User: The target is a HicB family antitoxin from a Pseudomonadota toxin-antitoxin system: MASPGKKSFPLRIDPVLWTEIERLAAQELRSANAQVEFLLREALERRGRLPPRGGAAEPPTAESVDG

The starting design is a 94-residue minibinder: HHNSPRARATRDLMRIVEVLAAVADDTMQEYAAKVPSADEFDDSFGEALEEAIAEGMKQLADEGVPASSDTVASLMGVFASAVNDQIVKEFRNQ

This is the structural model for those sequences.
């Protein structure tokens, strides 16, 4: 059940970029706002700031060029 | 006009997201390390965001990635919402 009081401020994003966000959101069955949050959370996760999504397996082996 | 304006938009979007995540992360860590409480961090958070916006704009310009200041500010606002809740929660459990 979604909250009825969610604000709908339009983000001020360049139209070409916003159109791409909407396309990605539709492919992922998300709202455009949820897609923006997903992209940003994913980038933060790659930096180790947020935990990975639950259930994702981490590769146990680090690639090394050490011979 | 070029062969794939949509592909360019996708690359620009992904690069913008990566740059902003890096700049926001670095800026927020610096501010979180300096403030003694979650209440003071919440007041400083707006200044941290403005610094992150300016740094993000500089980084994107250096890389030749076009992004308006409104786009950067909008995306940083979403970062702030997602990151601030996490950081405030960590301060409360100090």
């Amino acid at each position: 059940m979604a909250s009825p009081g969610k604000k709908s401020f339009p983000l001020r994003i360049d139209p070409v970029l916003w159109t791409e966000i909407e396309r990605l959101a539709a492919q992922e069955l998300r709202s455009a706002n949820a897609q923006v949050e997903f992209l940003l959370r994913e980038a933060l996760e790659r930096r180790g700031r947020l935990p990975p999504r639950g259930g994702a397996a981490e590769p146990p082996t680090a690639e090394s060029v050490d011979g | 006009h070029h062969n794939s304006p949509r592909a360019r938009a996708t690359r620009d979007l992904m690069r913008i997201v990566e740059v902003l995540a890096a700049v926001a992360d670095d800026t927020m860590q610096e501010y979180a390390a300096k403030v003694p409480s979650a209440d003071e961090f919440d007041d400083s958070f707006g200044e941290a965001l403005e610094e992150a916006i300016a740094e993000g704009m500089k980084q994107l310009a250096d890389e030749g990635v076009p992004a308006s200041s409104d786009t950067v500010a909008s995306l940083m606002g979403v970062f702030a919402s997602a990151v601030n809740d996490q950081i405030v929660k960590e301060f409360r459990n100090q």

Where do they meet?

Reply: Binder helices 1 and 3 cover a hydrophobic patch that includes target Ile13, Ile21, Leu39, Leu40 and Leu44, bordered by Asp14, Glu20 and several arginines. Every complex here is modeled, and every binding outcome is a prediction, not a measurement.

User: What happens with arginine in place of Glu18, threonine in place of Asp26 and glutamate in place of Leu75?

Reply: Glu18 and Asp26 form salt bridges with target Arg46 and Arg47, while Leu75 rests against target Ile13. This step is predicted to bind far worse. No reliable pose emerges. Losing both bridges and burying a charge could each contribute.

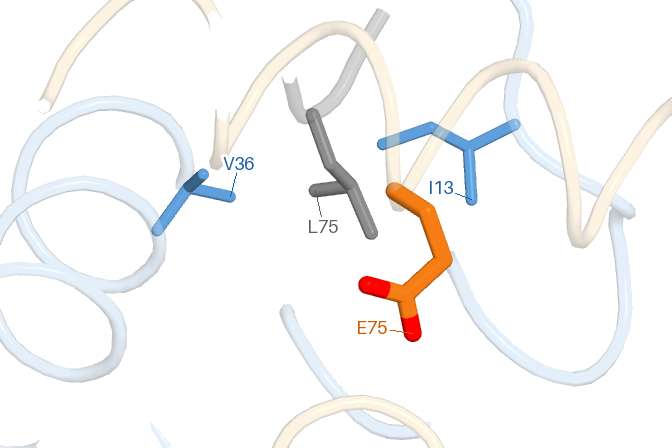
Glutamate in place of Leu75, overlaid on the earlier pose, with the old side chain gray, the new orange, and target Ile13 and Val36 blue. The close-ups each come from a single predicted structure, whose polar contacts are dashed; the text goes by what most predictions agree on, which may be fewer bonds.

User: And histidine in place of Arg6, threonine in place of Ile16 and isoleucine in place of Thr71?

Reply: Arg6 lies against the like-charged target Arg23, Ile16 grazes target Leu17, and Thr71 hydrogen-bonds to target Arg12 and Asp14. The combination ranks far worse, with no dependable placement. Isoleucine lacks threonine's hydroxyl, which may be part of the cost.

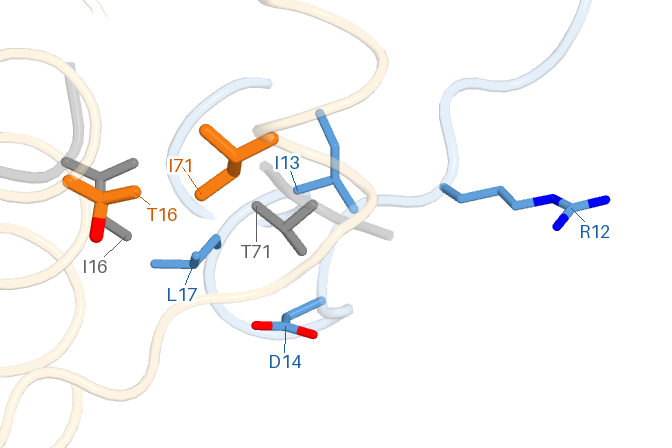
Isoleucine in place of Thr71 and threonine in place of Ile16, overlaid near target Arg12, Ile13, Asp14 and Leu17.

User: What about aspartate in place of Arg6, phenylalanine in place of Leu13 and tyrosine in place of Gln29?

Reply: Arg6 meets target Arg23, Leu13 contacts target Ile21 and Leu39, and Gln29 brushes target Arg49. These mutations are expected to hurt. The pose is uncertain, though the ring at position 13 might crowd the patch.

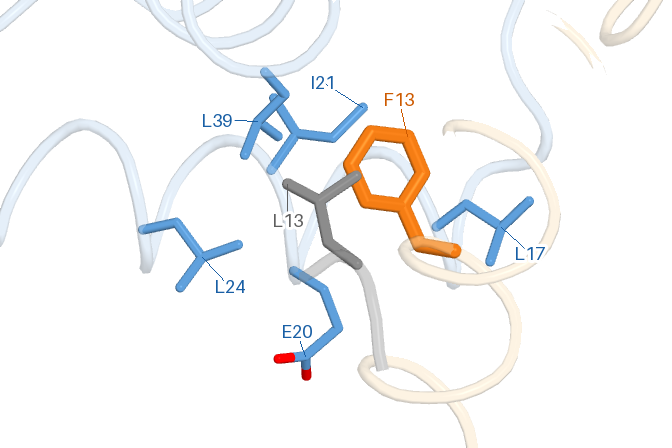
Phenylalanine in place of Leu13, near target Leu17, Ile21 and Leu39.

User: And tyrosine in place of Ala9 alone?

Reply: Ala9 only skims target Val16, Leu17 and Glu20. The mutation is strongly disfavored by the calculation, and no clear pose results. There is probably too little room for a ring.

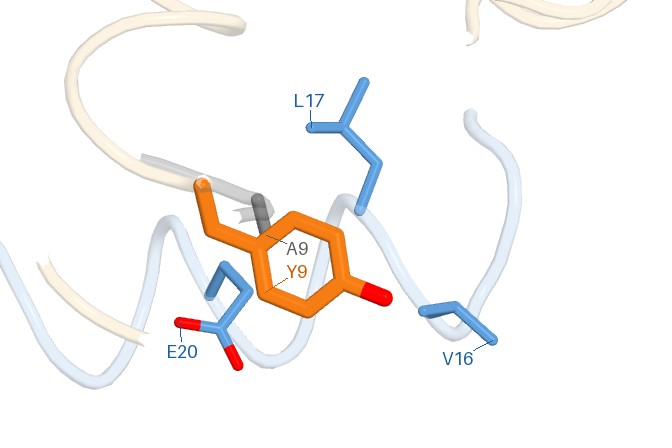
Tyrosine in place of Ala9, beside target Val16, Leu17 and Glu20.

User: How about glutamate in place of Asp12?

Reply: Asp12 makes slight contact with target Leu17. The variant ranks far worse and cannot be placed reliably. Perhaps the longer side chain brings its negative charge closer to target Asp14.

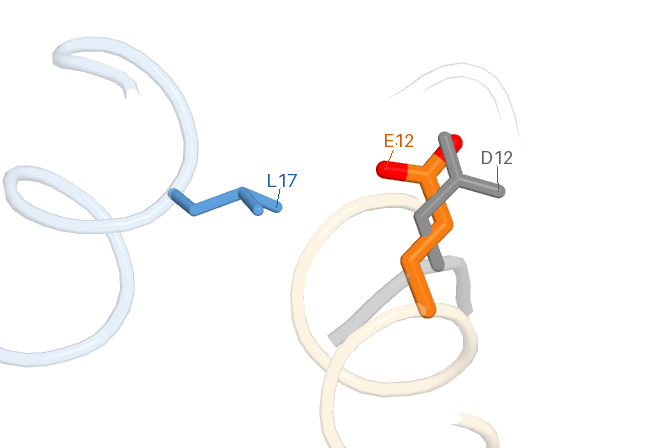
Glutamate in place of Asp12, overlaid near target Leu17.

User: Take tryptophan in place of Leu13, serine in place of Ala67 and methionine in place of Thr71.

Reply: Leu13 touches target Ile21 and Leu39, loop residue Ala67 grazes target Asp14, and Thr71 holds the target loop from Arg12 to Asp14. This step is predicted to diminish binding sharply. Without a trustworthy pose, excess bulk and the missing threonine hydroxyl are only suspects.

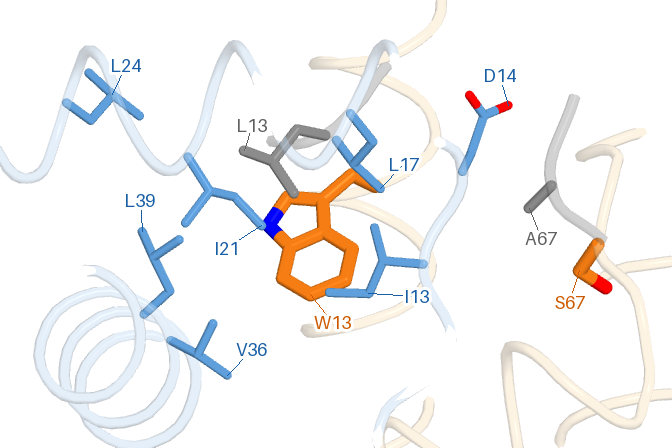
Tryptophan in place of Leu13 and serine in place of Ala67, near target Asp14, Ile21 and Leu39.

User: What of arginine in place of Asp12, glutamate in place of Asp42 and leucine in place of Ala82?

Reply: Asp12 brushes target Leu17, while Asp42 in helix 2 and Ala82 in helix 3 have no consistent target contact. This variant is predicted to bind far better and becomes the working design, with all three mutations kept.

Binder Arg12 forms a salt bridge with target Asp14 and leans on target Leu17. Leu82 settles against target Leu40, Arg41 and Leu44, while Glu42 finds no steady partner. Elsewhere, binder Asp70 gains a bridge to target Arg12, though some packing on target Leu39 and Val36 is lost. Charge pairing and hydrophobic coverage plausibly both help, but their shares cannot be separated.

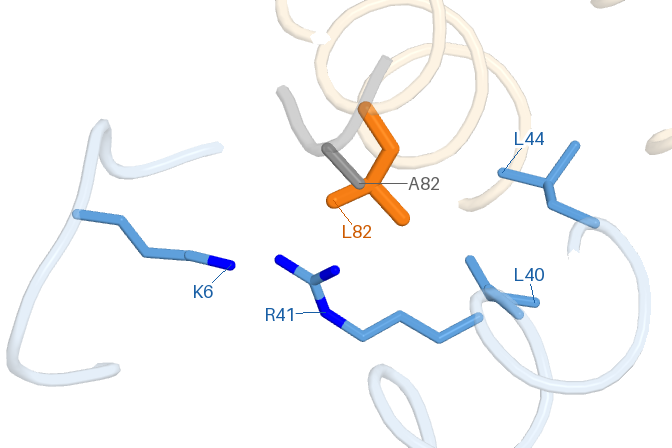
Leucine in place of Ala82, near target Leu40, Arg41 and Leu44.

User: From there, what about lysine in place of Leu13, isoleucine in place of Gln29 and glycine in place of Ala67?

Reply: Leu13 contacts target Ile21, Gln29 now rests on target Arg49, and Ala67 skims target Asp14. The step ranks far worse than the working design, and its pose is unresolved. Burying lysine's charge is one likely penalty.

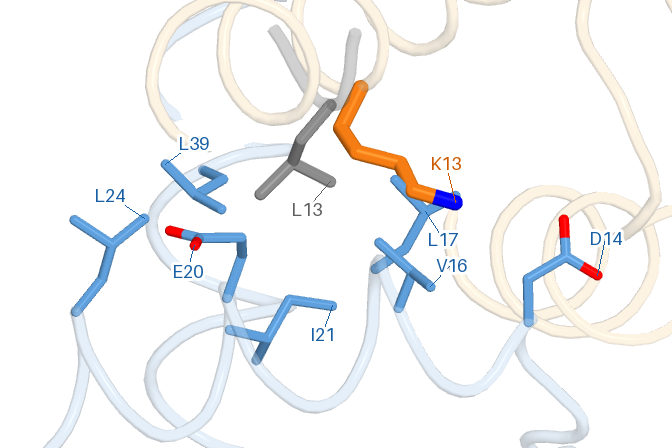
Lysine in place of Leu13, overlaid near target Leu17, Glu20 and Ile21.

User: And just isoleucine in place of Leu13?

Reply: Leu13 sits against target Ile21. The mutation is predicted to bind worse. Isoleucine contacts target Leu17 and Glu20 instead, and binder Leu75 loses target Leu40. Branching nearer the backbone seems to spoil the fit, even at the same size.

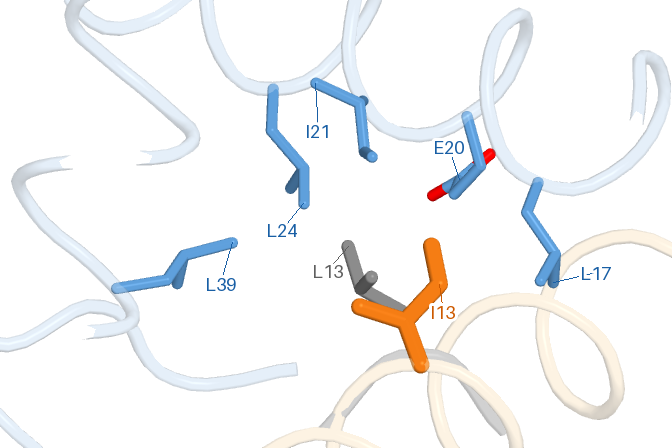
Isoleucine in place of Leu13, near target Leu17, Glu20 and Ile21.

User: How do valine in place of Arg6, leucine in place of Ala21 and phenylalanine in place of Gln29 fare?

Reply: The old residues touch target Arg23, Ala43 and Arg49, respectively. The step is expected to hurt badly. No convincing pose appears, but leucine may be too large where Ala21 approaches the target helix.

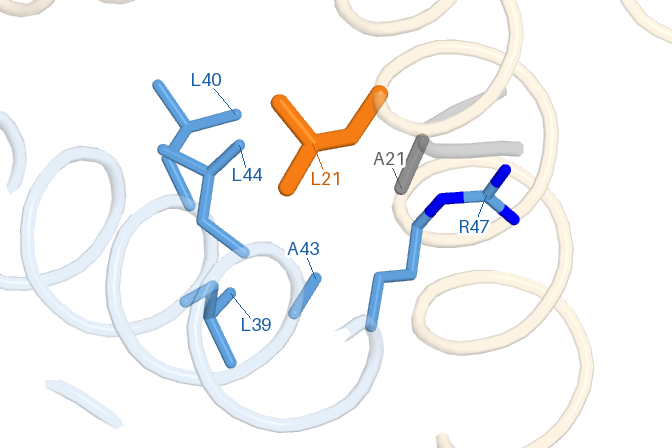
Leucine in place of Ala21, near target Leu40, Ala43 and Leu44.

User: Consider aspartate in place of Phe79, lysine in place of Ser81 and methionine in place of Leu82.

Reply: Phe79 covers target Leu40, Ala43 and Leu44, Leu82 shares both leucines, and Ser81 has no steady partner. The calculation strongly disfavors this set, leaving its placement uncertain. A carboxylate facing the hydrophobic patch is a plausible cause.

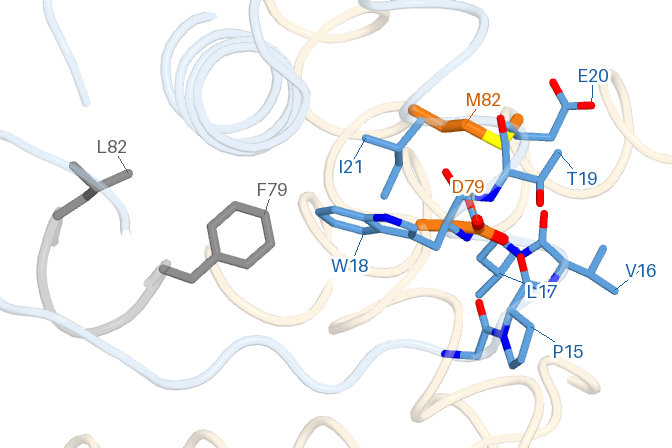
Methionine in place of Leu82 and aspartate in place of Phe79, overlaid on the earlier pose, with target Asp14 through Ile21.

User: What about lysine in place of Asp70, methionine in place of Gly77 and tyrosine in place of Gln86?

Reply: Asp70 pairs with target Arg12, Gly77 has no regular contact, and Gln86 touches target Leu50. The variant ranks about the same and is not kept. Lys70 faces the like-charged target Arg12, Met77 reaches target Phe9, and Tyr86 spans target Arg49, Leu50 and Pro51. Binder Glu90 loses a bridge to target Arg49. Added packing may offset poorer charge pairing.

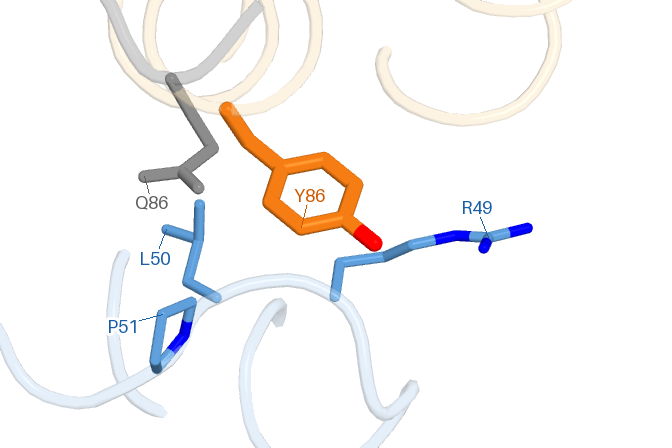
Tyrosine in place of Gln86, beside target Arg49, Leu50 and Pro51.

User: And aspartate in place of Arg6, phenylalanine in place of Gly77 and aspartate in place of Leu82?

Reply: Arg6 adjoins target Arg23, Gly77 lacks a partner, and Leu82 covers target Leu40, Arg41 and Leu44. This step is predicted to bind far worse. Asp6 bridges to target Arg23 but sits near target Glu20, and Phe77 finds no steady contact. Asp82 keeps only target Leu40 and approaches target Glu37, so lost packing and repulsion probably outweigh the new bridge.

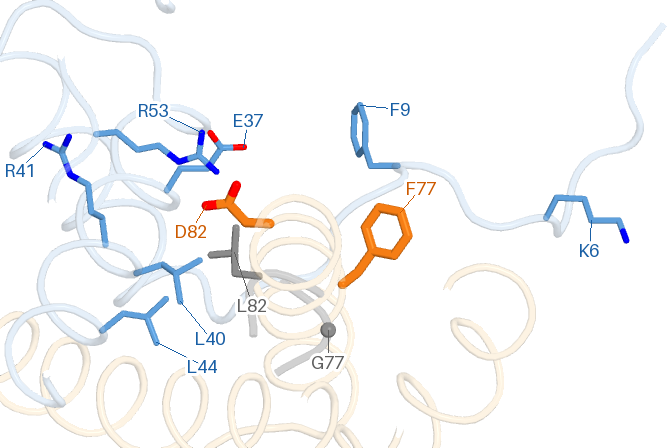
Aspartate in place of Leu82 and phenylalanine in place of Gly77, near target Phe9, Glu37, Leu40 and Leu44.

User: How about alanine in place of Met14, glutamine in place of Glu18 and arginine in place of Ala67?

Reply: Met14 lies on target Leu39, Glu18 has no stable contact in the working design, and Ala67 grazes target Asp14. The result ranks far worse, with no reliable pose. Uncovering target Leu39 might contribute.

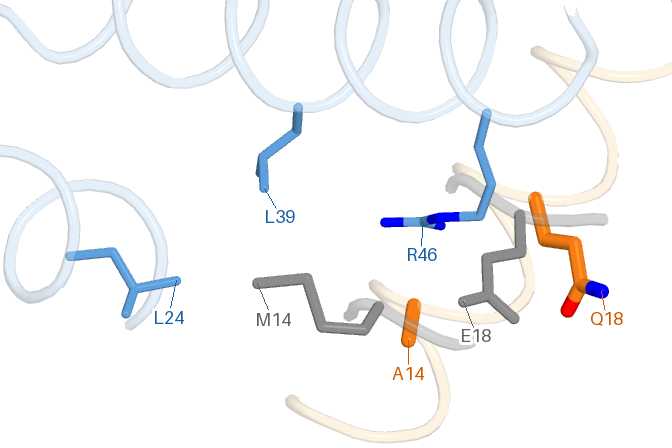
Alanine in place of Met14 and glutamine in place of Glu18, near target Leu24, Leu39 and Arg46.

User: Take tryptophan in place of Arg6, valine in place of Ser74 and isoleucine in place of Phe79.

Reply: Arg6 meets target Arg23, Ser74 hydrogen-bonds to the backbone of target Arg12, and Phe79 contacts target Leu40, Ala43 and Leu44. Together the mutations are predicted to diminish binding greatly. The pose is unclear, but valine cannot make serine's side-chain hydrogen bond, which may matter.

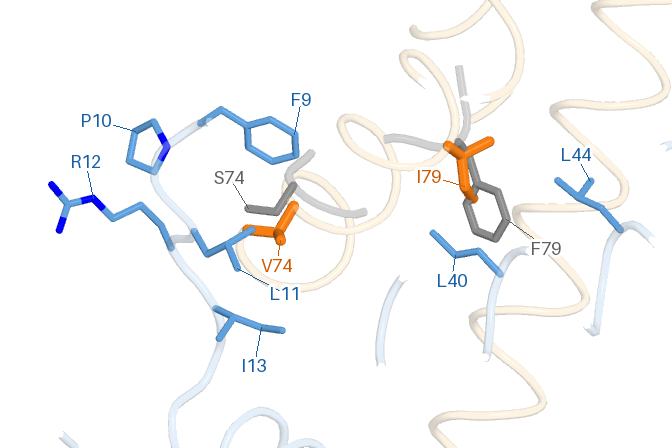
Valine in place of Ser74 and isoleucine in place of Phe79, near target Leu11, Arg12, Leu40 and Leu44.

User: What of serine in place of Arg6, isoleucine in place of Leu82 and glutamate in place of Gln86?

Reply: Arg6 touches target Arg23, Leu82 target Leu40, Arg41 and Leu44, and Gln86 target Leu50. Predicted binding is essentially unchanged, so the working design stays. Ser6 hydrogen-bonds to target Glu20, Ile82 contacts target Arg41, Leu44 and Leu50, and Glu86 keeps target Leu50. Binder Asp70 loses its salt bridge, so small gains and losses may cancel.

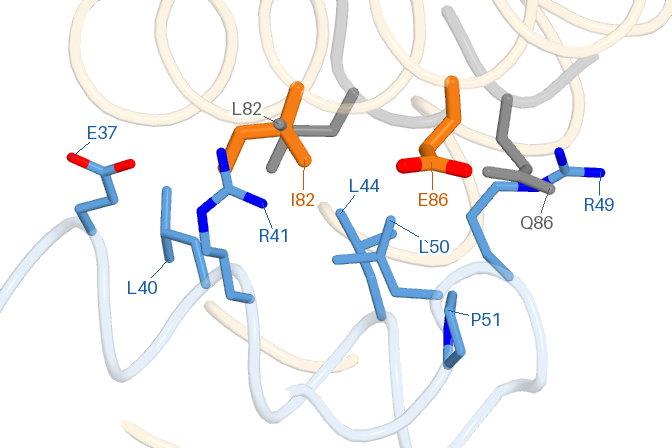
Isoleucine in place of Leu82 and glutamate in place of Gln86, near target Arg41, Leu44 and Leu50.

User: And alanine in place of Phe79?

Reply: The ring lies against target Leu40, Ala43 and Leu44. This mutation is predicted to boost binding and joins the working design. Ala79 retains only target Leu40, but helix 1 gains contacts: Val17 with target Leu39, Ala21 with target Leu44, and Glu18 through a salt bridge to target Arg46. Removing the ring may let that helix settle closer.

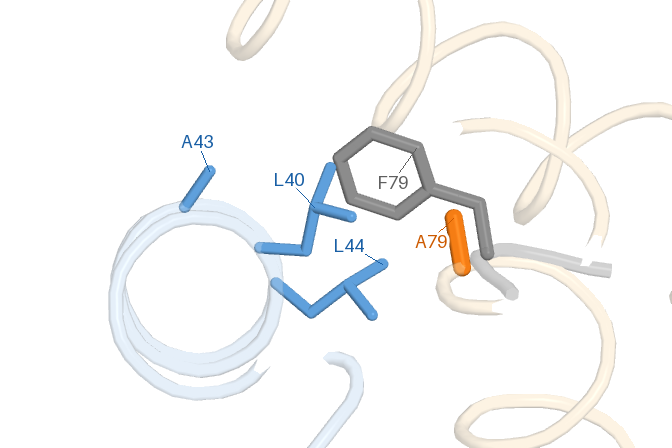
Alanine in place of Phe79, near target Leu40, Ala43 and Leu44.

User: What about isoleucine in place of Leu82 by itself?

Reply: Leu82 now touches target Glu37, Leu40, Arg41 and Leu44. The variant ranks about level and is not carried forward. Ile82 keeps all but target Glu37, while binder Glu18 loses its bridge. Either aliphatic side chain appears to cover this spot adequately.

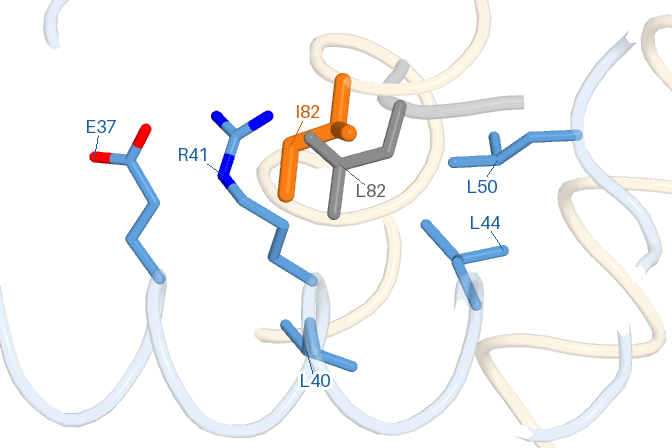
Isoleucine in place of Leu82, near target Glu37, Leu40, Arg41 and Leu44.

User: Which design ranks best overall, and what does this target want?

Reply: The best carries Arg12, Glu42, Ala79 and Leu82, and is predicted to bind far better than the start: HHNSPRARATRRLMRIVEVLAAVADDTMQEYAAKVPSADEFEDSFGEALEEAIAEGMKQLADEGVPASSDTVASLMGVAASLVNDQIVKEFRNQ

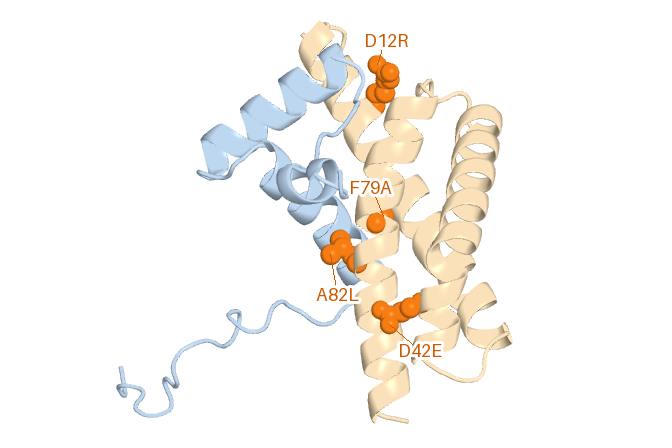
The final complex, with the target pale blue, the binder pale orange, and side chains that differ from the start as orange spheres.

The predictions favor a closely fitted hydrophobic center, built from binder Leu13, Met14, Val17, Ala21, Leu75 and Val78. Position 13 prefers leucine to isoleucine, whereas position 82 accepts either against target Arg41 and Leu44. Small residues matter too: alanine ranks above tyrosine at position 9 and above phenylalanine at 79.

Around that center, the favored design pairs opposite charges. Binder Arg12 meets target Asp14, binder Asp70 meets target Arg12, and binder Glu18, Asp25 and Asp26 engage the target's Arg46, Arg47 and Arg49. The small hydroxyl residues Thr71 and Ser74 hydrogen-bond to the target loop.

The predictions argue against glutamate at binder position 12. With less certainty, because those mutations come in groups, they also disfavor extra bulk at 13 or 21, removing the hydroxyls at 71 or 74, and putting charges at 13, 75, 79 or 82.